Side-chain replacements in a minibinder against the acetylase RimI

Target, ribosomal protein S18 acetylase RimI from Lachnospiraceae: MTADDYEGVAGLWHTIKGFAIRSIDDSYEGVAKFLRRNPTTSVVARYKGEVVGAILCGHDGRRGCLYHVCVREDMRRKGIGKAMVVKCMEALKAEEISKVSLIAFTKNDVGNAFWKEIGWTERLDLNYYDFTLNTENIVRFNS

Starting binder, 65 residues: MDQIDELLDLLESEDLEGLTIETAGGLVFFFIRKKDGRLHVYIFDEEEAREFFRRLARRRRRRRR

In silico complex, binder last:
């Protein structure tokens, strides 16, 4: 995945009901910045010339993280999501990263079932804390 | 240029580091690693995958070997 894929990837994001889009992070400039720091670990999947799946994947030299894991609705349940996640994990492993994680909404039943199905571990023994550093990074949820 | 020709051009380029092919759910997955470490996935149905191999064979014959 490169910044040249942004139009297709962002287009996919906007088709996914309930997807959270953040005005700074998910702008072209925000994604380009992410890909400059993490040039080898993100994945784009194409079918008939269209973007049908994408993962923003990065690391800080210690842990990997996945963002915006998605497959176009009509292309789900065909192994695309699993295939993309496996390739992200292989890319992280090649950079000597020992663990990858993600954060999912608890009400995302489909997404949470997917992670369990492919063998990821749900952590019930942790608290998650965040702090907003830039209030201009406004979240919008797709209807 | 269609997705098959894009993949064939990439296979002939100096940018390719690796290619793996997997099947699942009636689809054929082409996993492409470029020399800069970037990863792309091309997904074909069975007919497109057969056409890819037919075009690959034609390109090899044109190389007059």
């Amino acid at each position: 995945m490169t910044a040249d894929d942004y139009e297709g990837v962002a287009g996919l994001w906007h088709t996914i009901k309930g997807f959270a889009i953040r005005s700074i992070d998910d702008s072209y400039e925000g994604v380009a910045k992410f890909l400059r720091r993490n040039p080898t670990t993100s994945v784009v999947a194409r079918y008939k010339g269209e973007v049908v799946g994408a993962i923003l994947c990065g690391h800080d030299g210690r842990r990997g993280c996945l963002y915006h894991v998605c497959v176009r609705e009509d292309m789900r349940r065909k192994g695309i999501g699993k295939a993309m996640v496996v390739k992200c994990m292989e890319a992280l492993k090649a950079e000597e990263i020992s663990k990858v994680s993600l954060i999912a909404f608890t009400k995302n039943d489909v997404g949470n079932a997917f992670w369990k199905e492919i063998g990821w571990t749900e952590r019930l023994d942790l608290n998650y804390y965040d702090f907003t550093l830039n209030t201009e990074n406004i979240v919008r949820f797709n209807s | 240029m269609d997705q098959i020709d894009e993949l064939l051009d990439l296979l002939e380029s100096e940018d390719l580091e690796g290619l793996t092919i997997e099947t699942a759910g009636g689809l054929v997955f082409f996993f492409i690693r470029k020399k800069d470490g970037r990863l792309h996935v091309y997904i074909f149905d069975e007919e497109e995958a057969r056409e890819f191999f037919r075009r690959l064979a034609r390109r090899r014959r044109r190389r007059r070997r």

The site centered on an exposed strand of the target, around Val43 to Tyr47, and the neighboring helix bearing Ile80, Ala83 and Lys87. The binder's third strand paired with that strand, backbone to backbone, while its second strand lay against the helix. All structures and binding outcomes here are computed predictions, with no assay behind them. Each variant was compared with the parent sequence, the best design up to that point.

Variant 1. Glu48Trp replaced a glutamate in the binder's second helix that lay against target Lys48 and formed a salt bridge with it. The replacement was predicted to be deleterious and was dropped. The complex could not be modelled reliably, but tryptophan cannot supply the charge pairing, which was the likely cost.

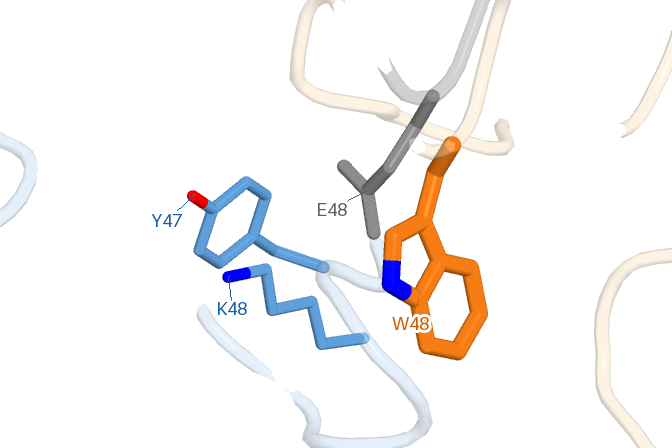
Glu48Trp beside target Tyr47 and Lys48, with the old side chain gray, the new one orange and target residues blue. Only one of the repeated predictions is pictured each time, with dashes for its possible hydrogen bonds; the discussion ignores those that don't recur across predictions.

Variant 2. Glu48Gln exchanged the same salt-bridging glutamate for its amide. This was computed to be unfavorable, and the binder's placement was uncertain. Glutamine has nearly the same shape, which suggested that the negative charge itself mattered.

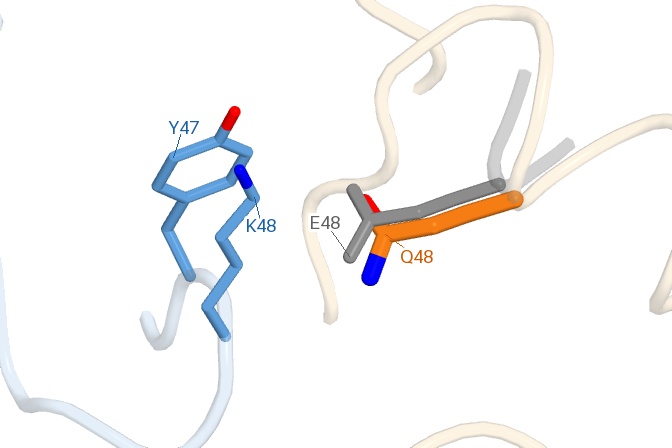
Glu48Gln with target Tyr47 and Lys48.

Variant 3. Ala24Ser added a hydroxyl in the binder's first strand, where alanine only grazed target Lys78. It was predicted to be beneficial and entered the parent sequence. Ser24 hydrogen-bonded to the backbone of target Lys78, probably anchoring this edge of the interface, although binder Leu39 lost its backbone bond to target Met1.

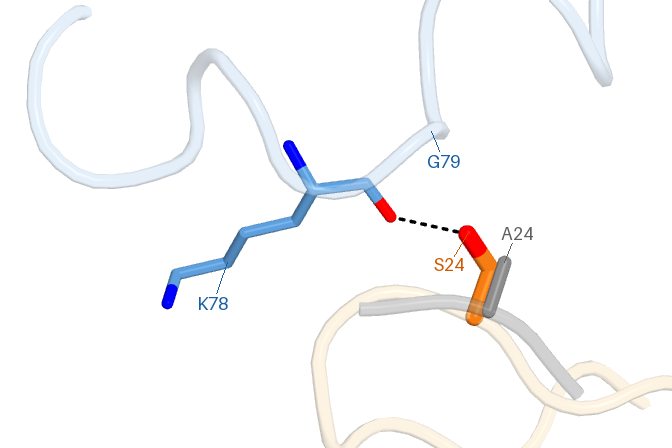
Ala24Ser with target Lys78 and Gly79.

Variant 4. Glu48Lys reversed the charge of the binder's partner for target Lys48. The replacement was computed to be strongly unfavorable and was discarded. No dependable binding arrangement emerged. Repulsion between the lysines would explain why reversing the charge cost more than removing it.

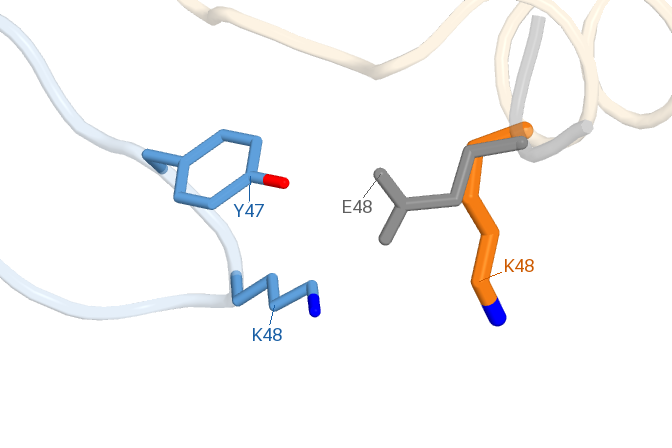
Glu48Lys near target Tyr47 and Lys48.

Variant 5. Arg38Asp changed a residue in the binder's third strand that rested on target Thr2. Predicted to be beneficial, it was carried forward. Asp38 contacted target Met1 and Thr2 and hydrogen-bonded to the Met1 backbone. Binder Leu39 regained its own bond to Met1, and binder His40 settled against target Val44. A short acidic side chain apparently suited the target's amino terminus, despite the like charge of target Asp5 nearby.

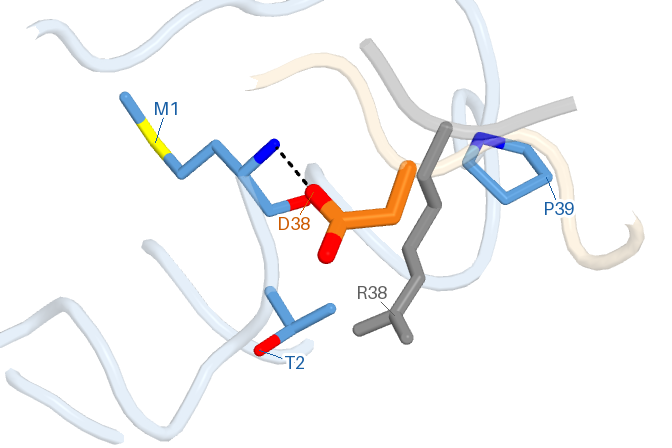
Arg38Asp with target Met1, Thr2 and Pro39.

Variant 6. Leu39Tyr altered a third-strand residue that touched target Thr41 and Val43 and paired with the Met1 backbone. It was predicted to be strongly deleterious, so leucine stayed. The model could not place the binder with confidence. The rigid ring was possibly too bulky to fit beside the paired strands.

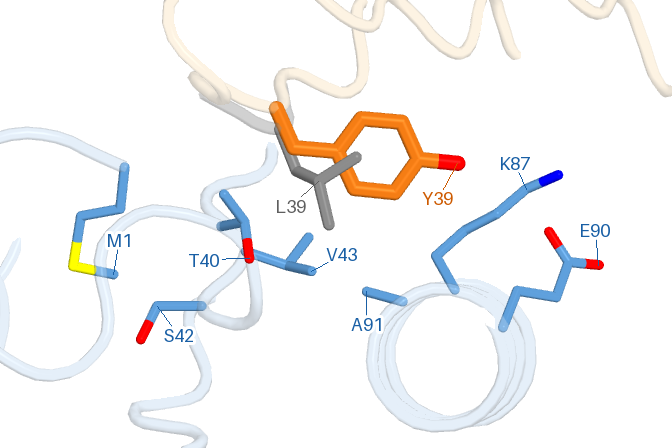
Leu39Tyr among target Met1, Thr40, Val43 and Lys87.

Variant 7. Gln3Asn and Leu39Gln were made together. Gln3, in the binder's first helix, had touched target Arg46 and Tyr47 and hydrogen-bonded to the backbone of Lys48 and Gly49, while Leu39 had lain on target Thr41 and Val43. The pair was computed to be unfavorable and was not kept. The shorter Asn3 scarcely reached the target. Gln39 retained the contacts with target Met1 and Val43 and added a hydrogen bond to the Thr40 backbone. The cost could not be assigned to either replacement.

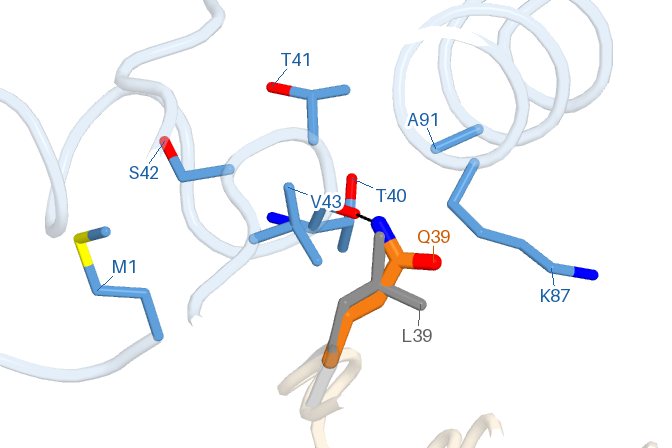
Leu39Gln with target Met1, Thr40, Thr41 and Val43.

Variant 8. Asp36Ser changed a binder loop residue that brushed target Pro39 and Thr40. Val41Ile enlarged a third-strand residue that sat on target Ala45 and paired with the backbone of Val44 and Arg46. Together they were predicted to be beneficial, and both were adopted. Ser36 remained peripheral, whereas Ile41 kept the pairing and also reached target Val43 and Met84. Fuller packing between the target's strand and helix was a plausible reason, though neither replacement was tested alone.

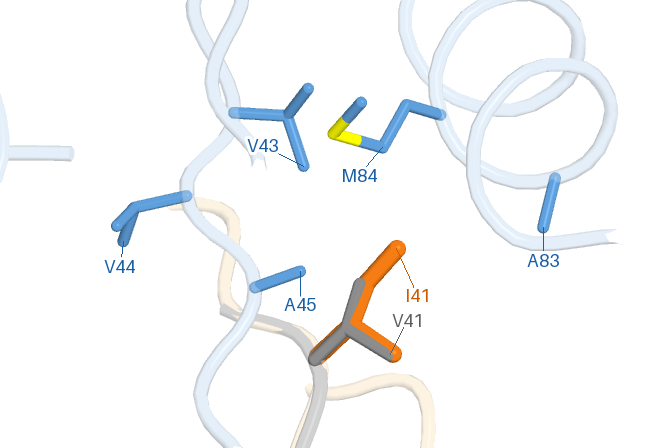
Val41Ile against target Val43, Ala45, Ala83 and Met84.

Variant 9. Asp38Asn neutralized the binder residue that contacted target Met1 and Thr2 and lay close to Asp5. The change was computed to be unfavorable, and aspartate was retained. Asn38 made the same contacts without the charge conflict, but binder His40 lost a hydrogen bond to target Arg46. The local contacts did not explain the result, although attraction between aspartate and the target's terminal amino group may have contributed.

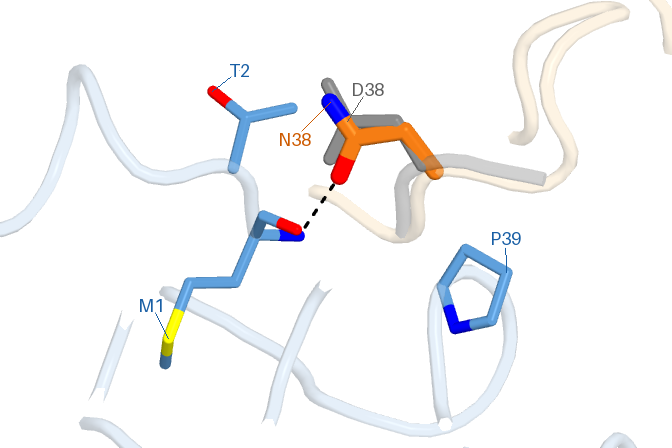
Asp38Asn with target Met1, Thr2 and Pro39.

Variant 10. Ser36Leu put a hydrophobic side chain in the binder loop that skimmed target Pro39 and Thr40. It was predicted to be deleterious and was set aside. Leu36 hardly met the target either, and binder His40 lost contact with target Arg46. Leucine was probably left exposed, with little packing to compensate.

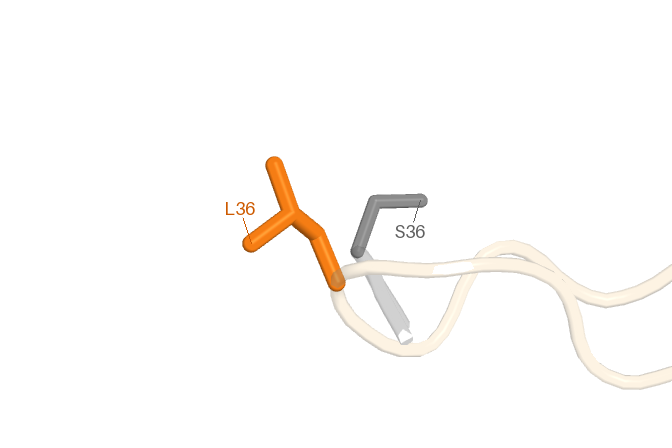
Ser36Leu, with no target residue close enough to be drawn.

Variant 11. Phe31Met was combined with Leu39Gln. Phe31, in the binder's second strand, had covered target Ala83 and Lys87, and Leu39 had touched target Thr41 and Val43. The combination was computed to be favorable and became the parent sequence. Met31 touched only target Lys87. Gln39 kept its pairing with target Met1, lay against Val43 and Lys87, and hydrogen-bonded to the backbone of Thr40, Ser42 and Lys87. Binder Arg33 also bonded to the target's Thr40 backbone, and binder Ile43 met target Arg46. Since Gln39 bonded less extensively in variant 7, flexible methionine may have made room for this network.

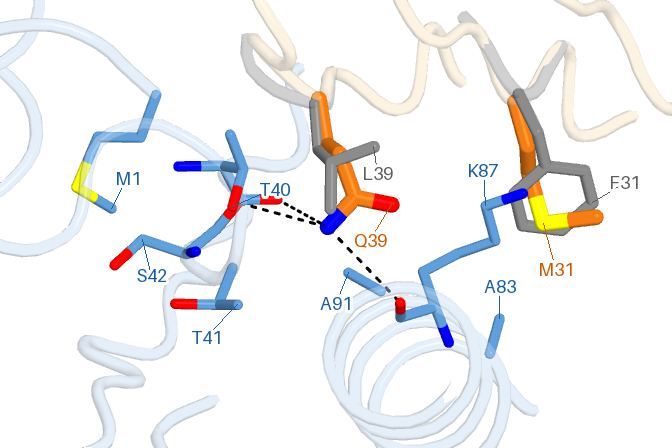
Leu39Gln and Phe31Met with target Thr40, Ser42, Ala83 and Lys87.

Variant 12. Met31Tyr returned an aromatic ring to the binder position resting on target Lys87. This was predicted to be deleterious, and methionine stayed. Tyr31 gained contact with target Ala83, but binder Ser24, Arg33 and Gln39 lost their backbone hydrogen bonds to target Lys78, Thr40 and Ser42, respectively. The result fitted the idea that a ring here disturbs the polar network.

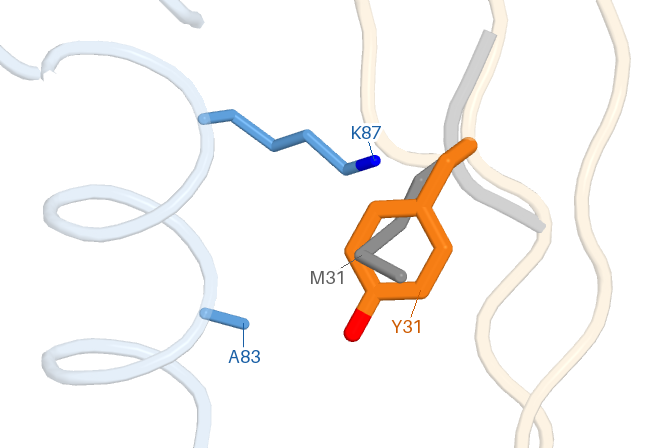
Met31Tyr against target Ala83 and Lys87.

Variant 13. Gln3Leu and Gln39Met removed the binder amides that bonded to the target backbone at Lys48 and Gly49, and at Thr40, Ser42 and Lys87, respectively. The pair was predicted to be neutral, leaving the parent sequence unchanged. Leu3 lay against target Arg46, Tyr47 and Gly49, and Met39 spread over target Thr41 to Val43, Lys87 and Ala91. Binder Glu6 gained a salt bridge to target Arg46 as binder Ile43 lost touch with it. The new contacts may have offset the lost hydrogen bonds.

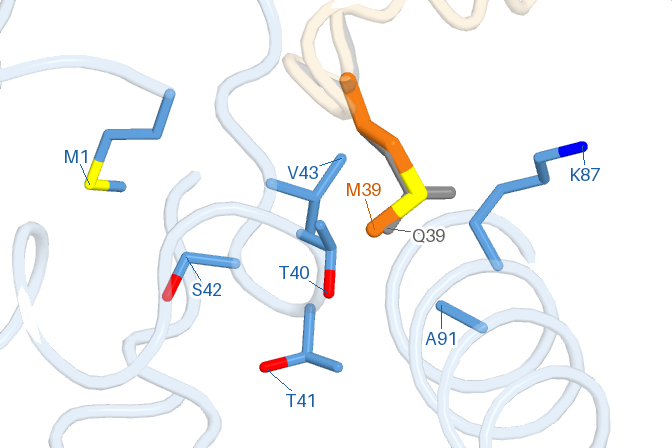
Gln39Met among target Thr41, Ser42, Val43, Lys87 and Ala91.

Variant 14. Asp38Asn was paired with Ile43Gln. Asp38 had bonded to target Met1, while Ile43, in the third strand, had paired with the target's Arg46 backbone and contacted Tyr47 and Ile80. The variant was computed to be strongly unfavorable and was discarded. Its binding geometry was unresolved. Asp38Asn alone had cost less in an earlier parent, so a polar amide in a hydrophobic patch probably added to the damage.

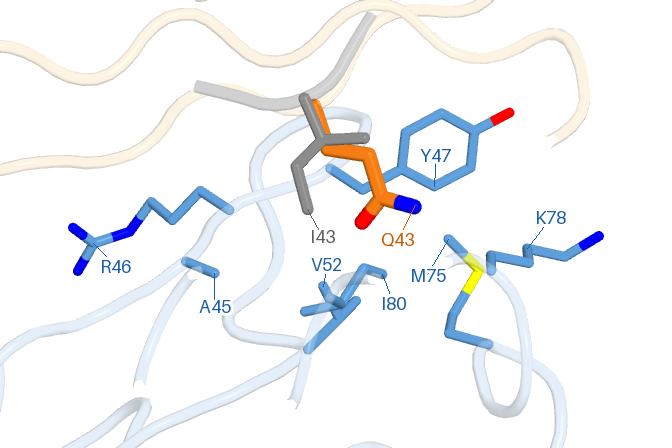
Ile43Gln laid onto the earlier design's pose, with target Tyr47, Val52, Met75 and Ile80.

Variant 15. Gln3Ala truncated the binder side chain that touched target Arg46 and bonded to the backbone of Lys48 and Gly49. It was predicted to be neutral and was not adopted. Ala3 made no lasting contact with the target, suggesting that the glutamine's bonds contributed little.

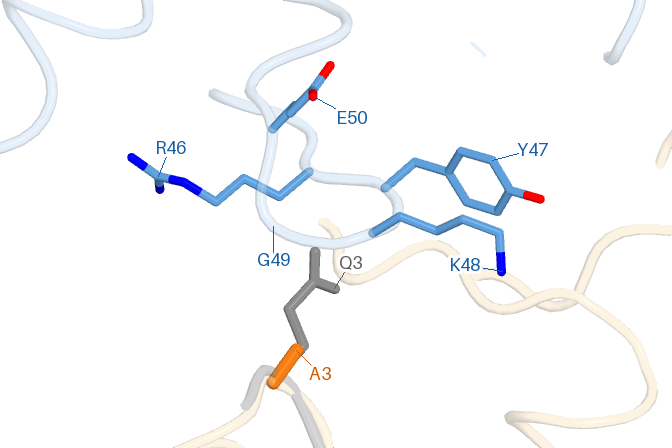
Gln3Ala near target Arg46, Tyr47, Lys48 and Gly49.

Variant 16. Gly25Asp and Asp45Tyr changed binder loops, where Gly25 had grazed target Lys78 and Asp45 had formed a salt bridge with target Lys48. Computed to be unfavorable, both were dropped. Asp25 rested on target Lys78 and Tyr45 on target Tyr47, and binder Leu27, His40 and Glu48 gained contacts. However, the Asp45 salt bridge was gone, as was the hydrogen bond from binder Gln39 to target Lys87. Losing the charge pair or the glycine's flexibility could each have been responsible.

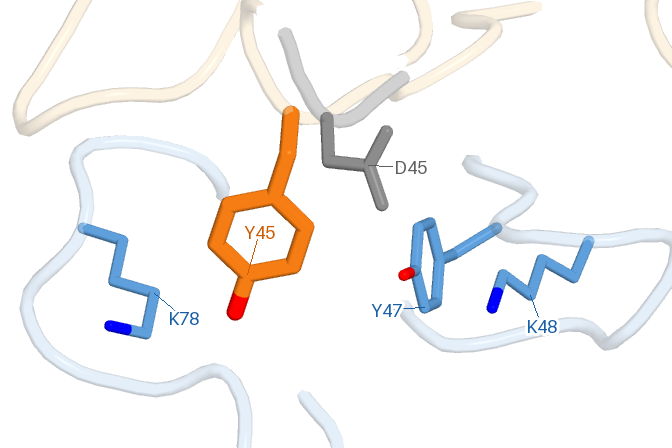
Asp45Tyr with target Tyr47, Lys48 and Lys78.

Variant 17. Leu27Ile and Arg33Ala both altered the binder's second strand, where Leu27 had lain on target Lys78 and Arg33 had bonded to the target's Thr40 backbone. The pair was predicted to be strongly deleterious and was rejected. Ile27 added contact with target Ile80, but Ala33 had no stable partner, and binder Gln39 lost its hydrogen bonds to target Ser42 and Lys87. Arginine may have been supporting that network, though an effect of Ile27 could not be excluded.

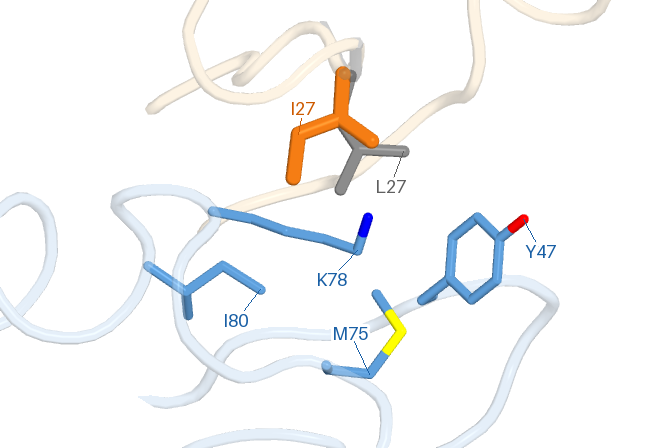
Leu27Ile with target Tyr47, Met75, Lys78 and Ile80.

Variant 18. Ile43Met replaced the branched binder residue that contacted target Arg46, Tyr47 and Ile80. It was computed to be unfavorable, and isoleucine was kept. Met43 preserved the backbone pairing and touched target Ala45, Tyr47 and Ile80, but binder Arg33 and Gln39 lost hydrogen bonds to target Thr40 and Lys87, respectively. Isoleucine, with its preference for strands, probably held the binder's edge in place better.

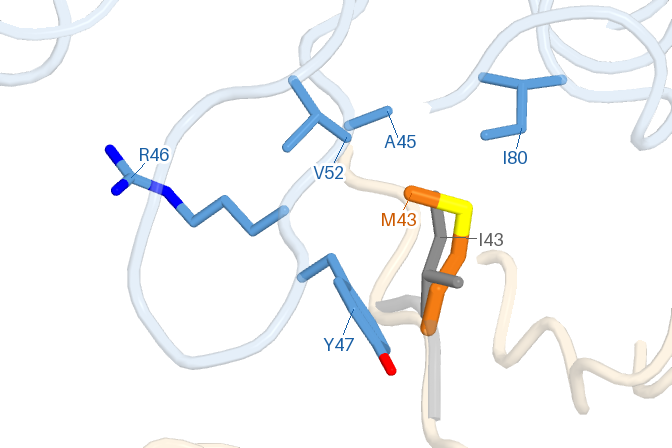
Ile43Met among target Ala45, Arg46, Tyr47 and Ile80.

The best design was variant 11, carrying Ala24Ser, Phe31Met, Asp36Ser, Arg38Asp, Leu39Gln and Val41Ile. Its interface was modelled with confidence, and it was predicted to be far better than the starting binder.

Final binder: MDQIDELLDLLESEDLEGLTIETSGGLVFFMIRKKSGDQHIYIFDEEEAREFFRRLARRRRRRRR

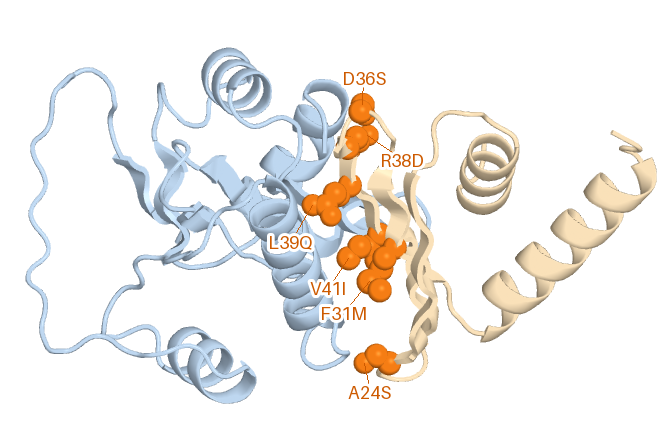
The final complex, with the target pale blue, the binder pale orange and side chains that differ from the start as orange spheres.

The predictions favored a binder strand paired with target Met1, Val44 and Arg46, with branched hydrophobic side chains at binder positions 41 and 43 facing target Val43, Met84, Tyr47 and Ile80. Binder Phe29 covered the target helix but was never varied. Target Lys48 called for negative charge, most clearly at binder position 48 and possibly at 45.

Around this core, the preferred binder residues were serine at 24 and aspartate at 38, each bonding to target backbone, and flexible methionine at 31 beside Gln39 and Arg33. Position 3 tolerated alanine, and methionine at 39 was tolerated alongside Leu3. The predictions argued against an uncharged or positive residue at 48, tyrosine at 31 or 39, leucine at 36, and methionine or probably glutamine at 43.